The starting design is a 90-residue minibinder set against the small ribosomal subunit protein bS6 from Candidatus Lambdaproteobacteria.

Target sequence: MVTREYELMVVADGRMTAEENEVVLKRHREVIKKNGGKILSEVDWGRRKLSYSINKRSHGIYSILYLEANGAVLTETQKQLGYDEQILKFFVVQVDSAKKAKADFEALKAEPTKHSKLMTDIVGA

Starting binder sequence: GRYFLMRNGGIIDVMVYGLPEDTEEELREFADRIAKELKDYEDEVYVDVLDQRGILLDIMREAFEKYGLKVEIEDVSDPESNIYHFRLLR

Modelled complex:
């Protein structure tokens, strides 16, 4: 079975505490591991506003898992995420290197550059 | 750049960010592909843009305008992330 590396972004119910979110994530980490996948690393991106309400939630807790999996593991993982009422949405993309993908995302987080005056004017109006 | 697309009950949900080493030209080509793909959906479309380098937002806006897509943009940034919500208008 061919394994590949993935970036999995998971958006959980933003009304949860950090402890509750960890319980939810632990469950899904176990699904991945039990089916033969490997979690290489994780990034916590934090609680953020959603673009639209999902089941009356306005915020989500964003977590990124970098994993190594075959197609069967990925299919089962997505199935379980979809059944979980505490998971509002999730995104997955294959990456060439999970290590590089994590480093790229962490670099983007570290030093944001504020936007042009056009966007400042829009926000300020 | 990197983008994710998820369909959920009549909504197209997109997350977009550029990579640290992308040139402006690469980002323009990337944004063009996204706009071109999104122009054909009849669904309600929401795009979350993470623009840590301060250049992707304008590039995305220009690409959408090129294809006749009107957008509402909300700045939902926090101290660690420059995040903009685009809602495509019909």

The binder's first two strands lie against the target's strand residues Met9, Trp45, Phe91 and Val93. Its later strands and loops reach a target segment running from Arg48 to Tyr52, and it also meets the target's C-terminal region around Phe105 and Leu108. Nothing here has been tested at the bench: the structures, and all effects on binding, are a model's predictions. Each mutant is built on, and compared with, the best design so far, called the current lead.

The first mutant combines Asp51His, Arg53Lys and Ile73Ala, and it ranks lower than the starting design. All three positions only graze the target beforehand. Afterwards His51 brushes the target's Lys114, Lys53 has no lasting contact, and Ala73 rests against the target's Ile122. Elsewhere, binder Met15 loses its packing on the target's Trp45. No single change can be blamed, and none is kept.

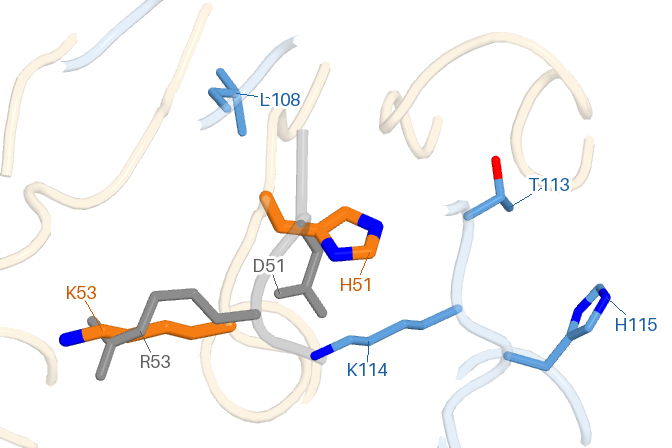
Asp51His and Arg53Lys near the target's Thr113, Lys114 and His115, with old side chains in gray, new ones in orange and target residues in blue. In every panel, a dashed line is a polar contact in that particular model; a bond that most other predictions lack is treated as absent in the text.

With Phe4Met, in the first strand, predicted binding is improved. Phenylalanine lies against the target's Glu7, Phe91 and Val93, whereas methionine keeps only the hydrophobic partners. A flexible side chain may fit this patch more easily, although the contacts show no gain to account for the result. This mutant becomes the current lead.

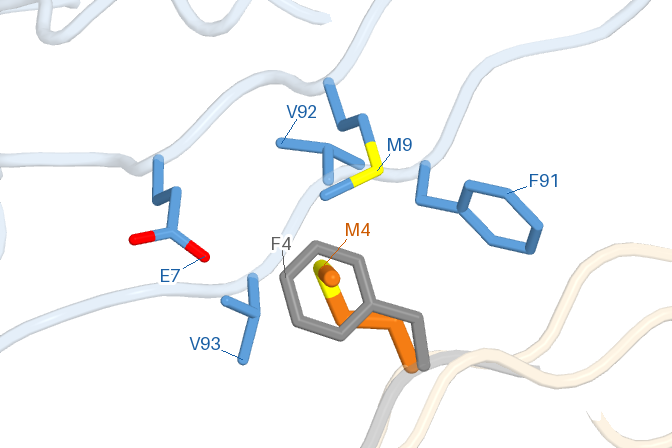
Phe4Met beside the target's Glu7, Phe91 and Val93.

Met4Tyr, Gly18Ala and Leu57Lys together give a mutant that is superior by the score. Tyr4 retains the packing on the target's Phe91 and Val93, extends it to Val92 and Glu7, and hydrogen bonds to Glu7. Ala18, like the glycine, only skims the target's Leu108, while Lys57 gives up the leucine's contact with the target's Leu118. The tyrosine is a plausible contributor, but it is not tested alone. All three changes are carried forward.

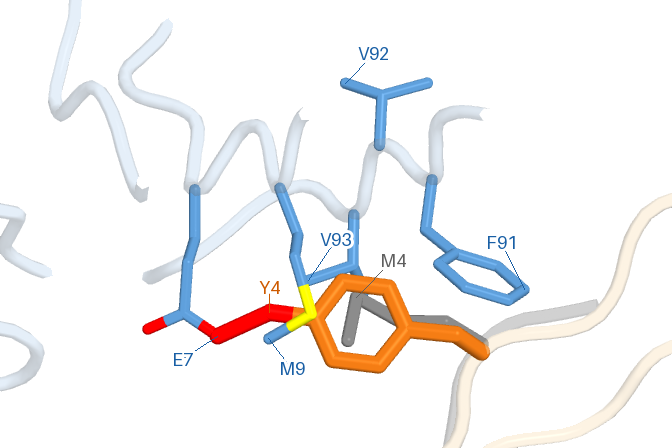
Met4Tyr with the target's Glu7, Phe91, Val92 and Val93.

On introducing Glu74Ile in the fourth strand, the modelled interface deteriorates sharply. The glutamate forms a salt bridge with the target's Lys49, which isoleucine cannot do, and the new side chain merely brushes the target's Ser51. The binder shifts, its Asp75 switching from the target's Lys114 to Lys49 and its Ser77 losing a hydrogen bond to Lys114. The charge at position 74 therefore appears to help hold this edge in register.

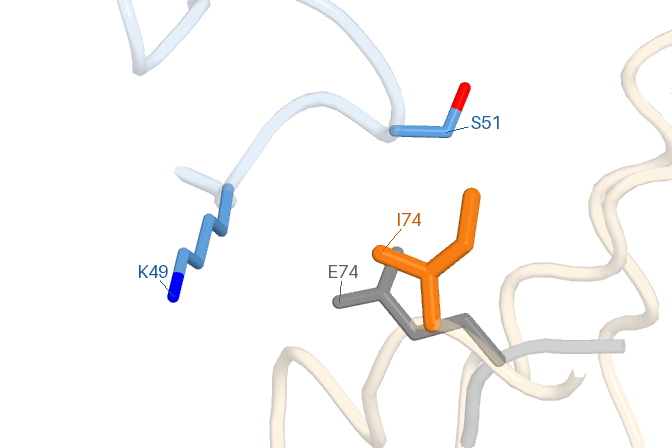
Glu74Ile next to the target's Lys49 and Ser51.

The combination of Gln52Lys, Asp78Asn and His85Leu is strongly disfavored by the calculation. Lys52 still packs on the target's Leu108 and Glu111, but its hydrogen bond goes to the backbone of Glu111 instead of Leu108. Neutral Asn78 loses the salt bridge to the target's Arg48. In the fifth strand, His85 spans the target's Lys49, Leu50 and Ser51, whereas leucine reaches only Ser51. Any of these differences could contribute.

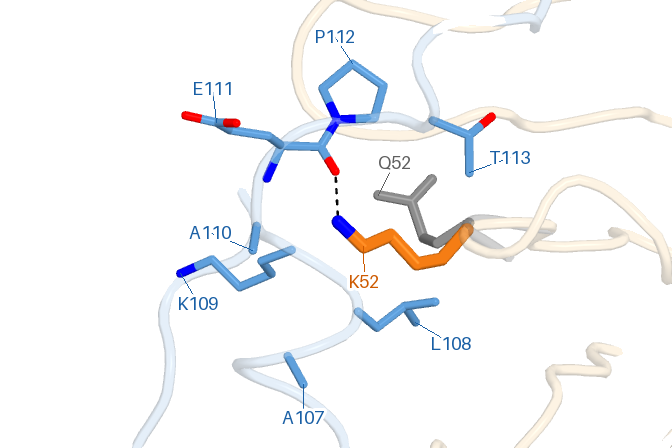
Gln52Lys beside the target's Leu108, Glu111 and neighboring residues.

Arg87Lys leaves predicted binding essentially unchanged. Neither side chain makes a persistent contact from this fifth-strand position, and the positive charge is conserved. The current lead keeps its arginine.

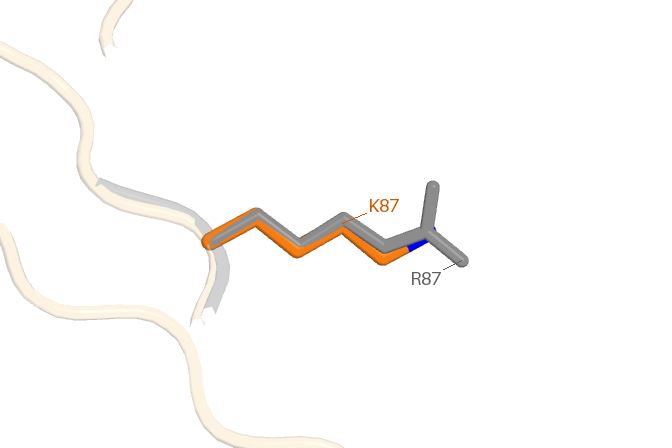
Arg87Lys, with no target residue near enough to be drawn.

A mutant carrying Tyr4Met, Asp75Tyr and His85Asp ranks far lower. Met4 stays on the target's Phe91 and Val93 but cannot make the tyrosine's hydrogen bond to Glu7. Tyr75 forfeits the salt bridge to the target's Lys114 and finds no replacement, and Asp85 retains Ser51 alone from the target stretch that histidine covers. Since methionine has already served well at position 4, the other two changes are the likelier causes.

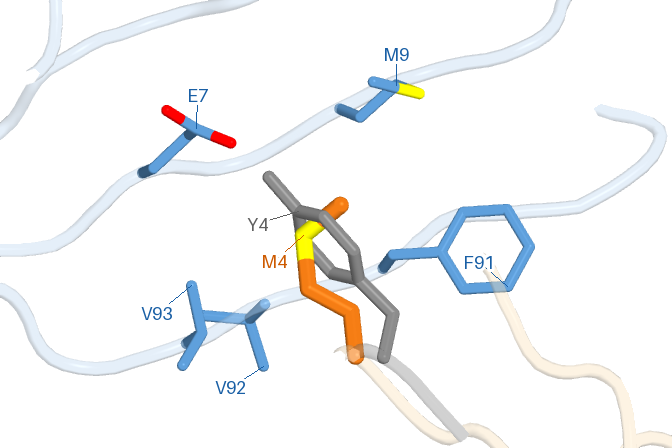
Tyr4Met against the target's Glu7, Phe91 and Val93.

Met15Gln, in the second strand, ranks about level with the current lead. Methionine packs on the target's Met9 and Trp45, and glutamine on Met9 and Phe91. The two side chains are similar in length, which may be why a polar group is tolerated among these hydrophobic residues. The change is not adopted.

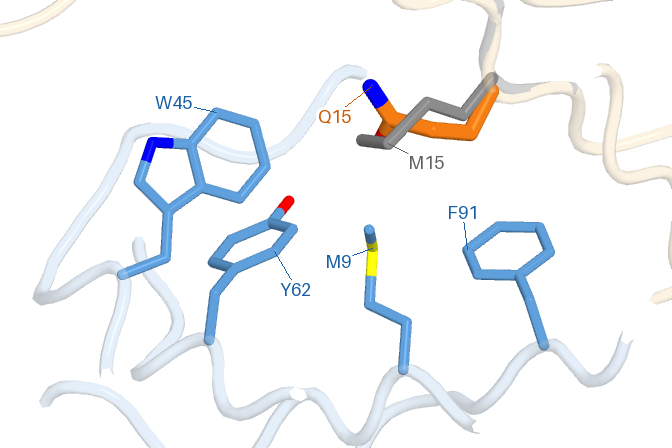
Met15Gln among the target's Met9, Trp45 and Phe91.

When Tyr4Met is joined by Asp43Leu and Arg87Lys, the modelled interface improves. Met4 loses the hydrogen bond to the target's Glu7 but now packs on Met9 as well as Phe91 and Val93. Binder Asn8 gains a hydrogen bond to the backbone of the target's Leu88, and binder Met15 gains contact with Phe91. Positions 43 and 87 have no stable target contact before or after. Arg87Lys alone was neutral, but the source of the gain remains unresolved. This mutant becomes the current lead, showing that the tyrosine's hydrogen bond is dispensable.

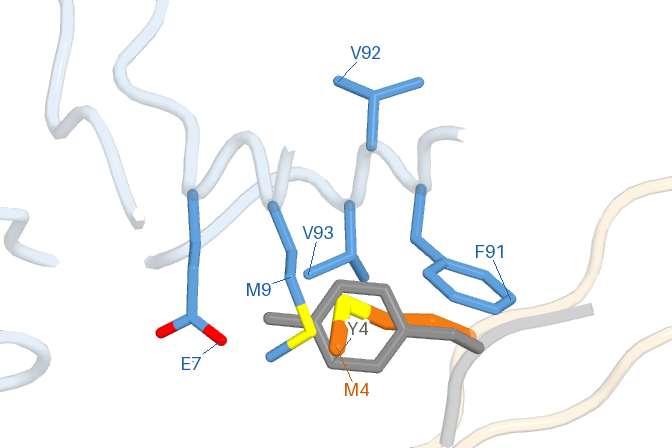
Tyr4Met with the target's Met9, Phe91 and Val93.

Predicted binding is reduced by the loop change Asp78Met. Methionine still lies against the target's Arg48, but packing replaces the aspartate's salt bridge, and binder Asn8 loses its hydrogen bond to the target's Leu88. Nonpolar contact with this arginine seems a poor substitute for a complementary charge.

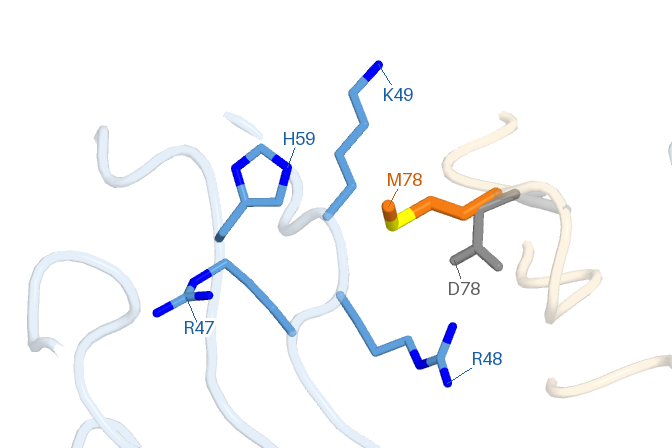
Asp78Met near the target's Arg48 and Lys49.

Tyr3Trp, Tyr17Ile and His85Leu yield a markedly inferior mutant by the score. Position 3 only grazes the target's Val93 with either ring. In the second strand, Tyr17 hydrogen bonds to the target's Glu7 while packing on the helical residues Phe105 and Leu108; the shorter isoleucine lacks the hydroxyl and scarcely reaches the helix. Leu85 again loses the target's Lys49 and Leu50. Every replacement of His85 so far accompanies a large decline, though always alongside other changes.

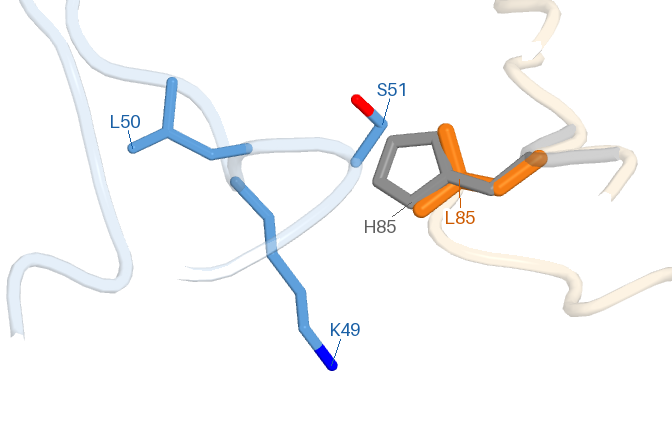
His85Leu facing the target's Lys49, Leu50 and Ser51.

The set Arg2Lys, Ile11Ala and Glu21Lys is disfavored by the calculation. Lys2 preserves the salt bridge to the target's Glu7 and adds packing on Val93. Ala11, however, no longer reaches the target's Tyr52, and the charge reversal at position 21 removes a salt bridge to the target's Lys100. These losses are more plausible explanations than the conservative exchange at position 2.

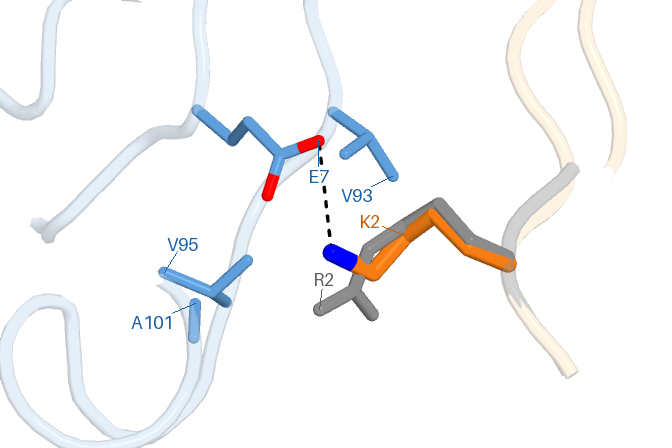
Arg2Lys beside the target's Glu7 and Val93.

With Leu5Ile, Gln52Tyr and Glu80Tyr, predicted binding is greatly reduced. Position 5 remains in only glancing contact with the target's Phe91. Tyr52 of the binder packs on the target's Leu108 but lacks glutamine's hydrogen bond to that residue's backbone and its contact with Glu111. Tyr80 abandons the salt bridge to the target's Arg48. Both loop positions thus exchange a directed polar interaction for a bulky ring, although their effects cannot be separated.

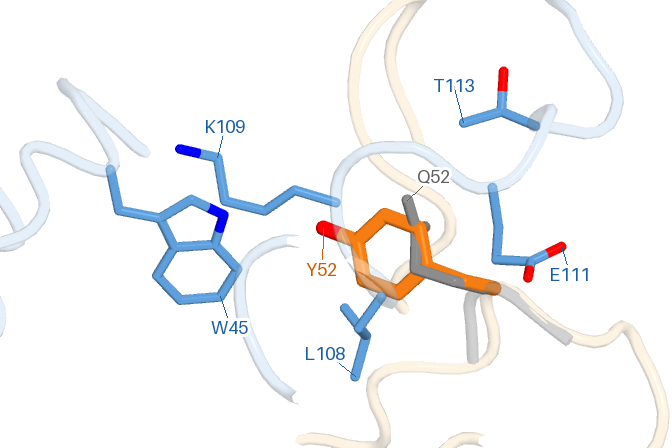
Gln52Tyr near the target's Leu108, Glu111 and Thr113.

Tyr84Trp, in the fifth strand, ranks far below the current lead. The tyrosine hydrogen bonds to the target's Lys114, while tryptophan makes no sustained contact. Binder Asp75 also loses its salt bridge to that lysine. The larger ring, which has no hydroxyl to accept a hydrogen bond, probably disrupts the polar cluster around Lys114.

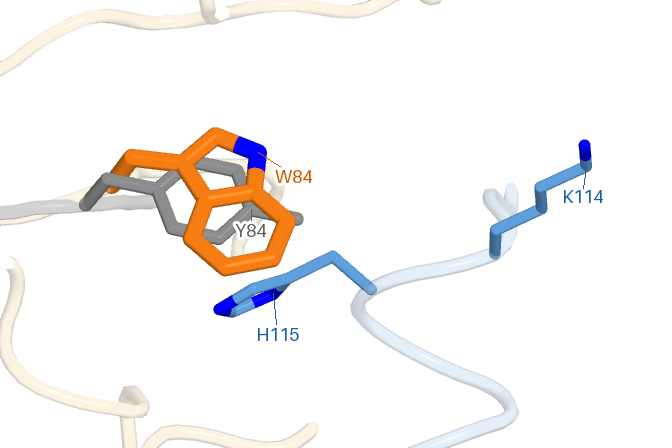
Tyr84Trp with the target's Lys114 and His115.

For Glu80Ser, the calculation shows no clear preference. The salt bridge to the target's Arg48 becomes a hydrogen bond to the same residue. A small polar group apparently suffices here, perhaps because binder Asp78 still supplies a negative charge. The current lead retains the glutamate.

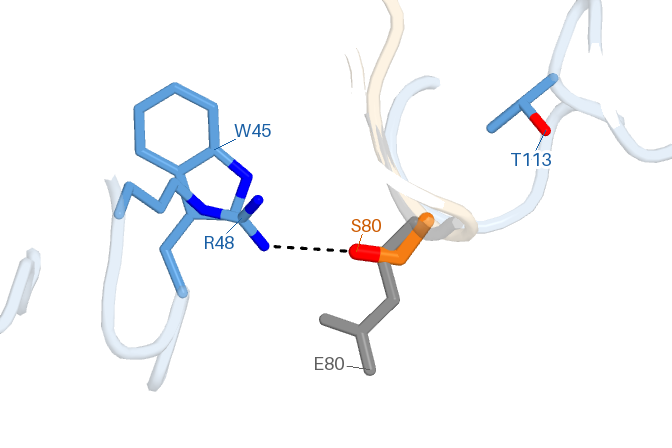
Glu80Ser near the target's Trp45, Arg48 and Thr113.

Under Asn8Gln, Tyr17Leu and Asp48Thr, the modelled interface deteriorates severely. The longer Gln8 loses asparagine's hydrogen bonds to the target's Tyr52 and the backbone of Leu88. Leu17 preserves the packing on the target's Phe105 and Leu108 but not the hydrogen bond to Glu7. Thr48 loses both the hydrogen bond to the target's Ser51 and the salt bridge to Lys89. New contacts from binder Arg2 to the target's Ala101 and Asp104 evidently fail to offset these combined losses.

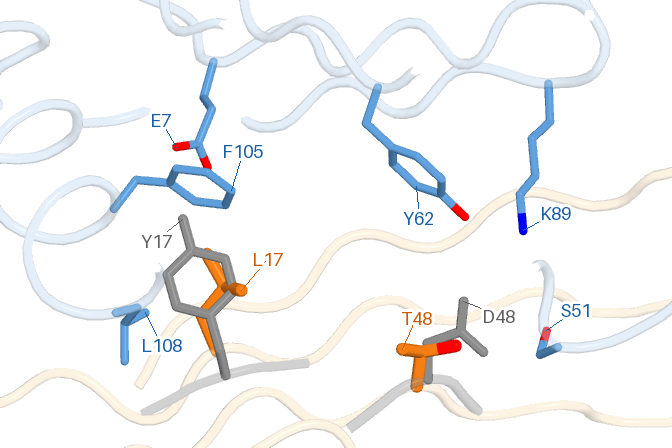
Tyr17Leu and Asp48Thr with the target's Glu7, Ser51, Lys89, Phe105 and Leu108.

The best design overall is the mutant produced by Tyr4Met, Asp43Leu and Arg87Lys. Relative to the start it carries Phe4Met, Gly18Ala, Asp43Leu, Leu57Lys and Arg87Lys. It ranks far higher than the starting design, and its interface is predicted with confidence.

Final binder sequence: GRYMLMRNGGIIDVMVYALPEDTEEELREFADRIAKELKDYELEVYVDVLDQRGILKDIMREAFEKYGLKVEIEDVSDPESNIYHFKLLR

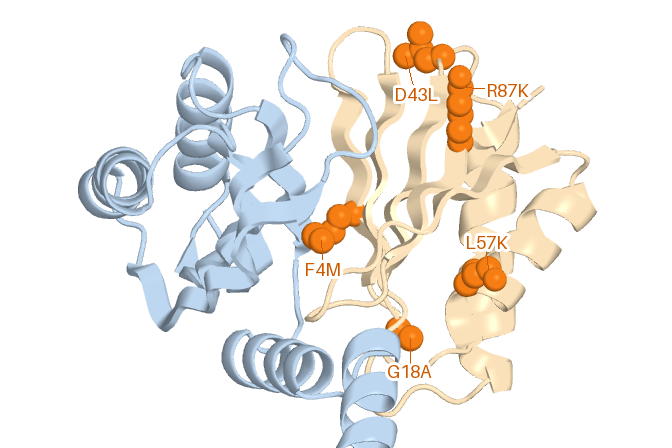
The whole final complex, with the target in pale blue, the binder in pale orange and the side chains that differ from the start as orange spheres.

Against this target, the predictions favor a hydrophobic center bordered by well-matched polar groups. Binder positions 4, 6 and 15 cover the target's Met9, Trp45 and Phe91, with methionine preferred to phenylalanine at 4 and glutamine tolerated at 15. At the border, single changes support acidic residues at 74 and 78, facing the target's Lys49 and Arg48, and tyrosine at 84, facing Lys114. Position 80 accepts either glutamate or serine. Evidence from combined changes, which is less certain, supports keeping binder Tyr17 and His85, the hydrogen bonds of Asn8 and Gln52, the packing of Ile11, and the acids at 21, 48 and 75. The calculations chiefly disfavor trading these salt bridges and hydrogen bonds for nonpolar or bulkier side chains, even where the replacement still touches the target.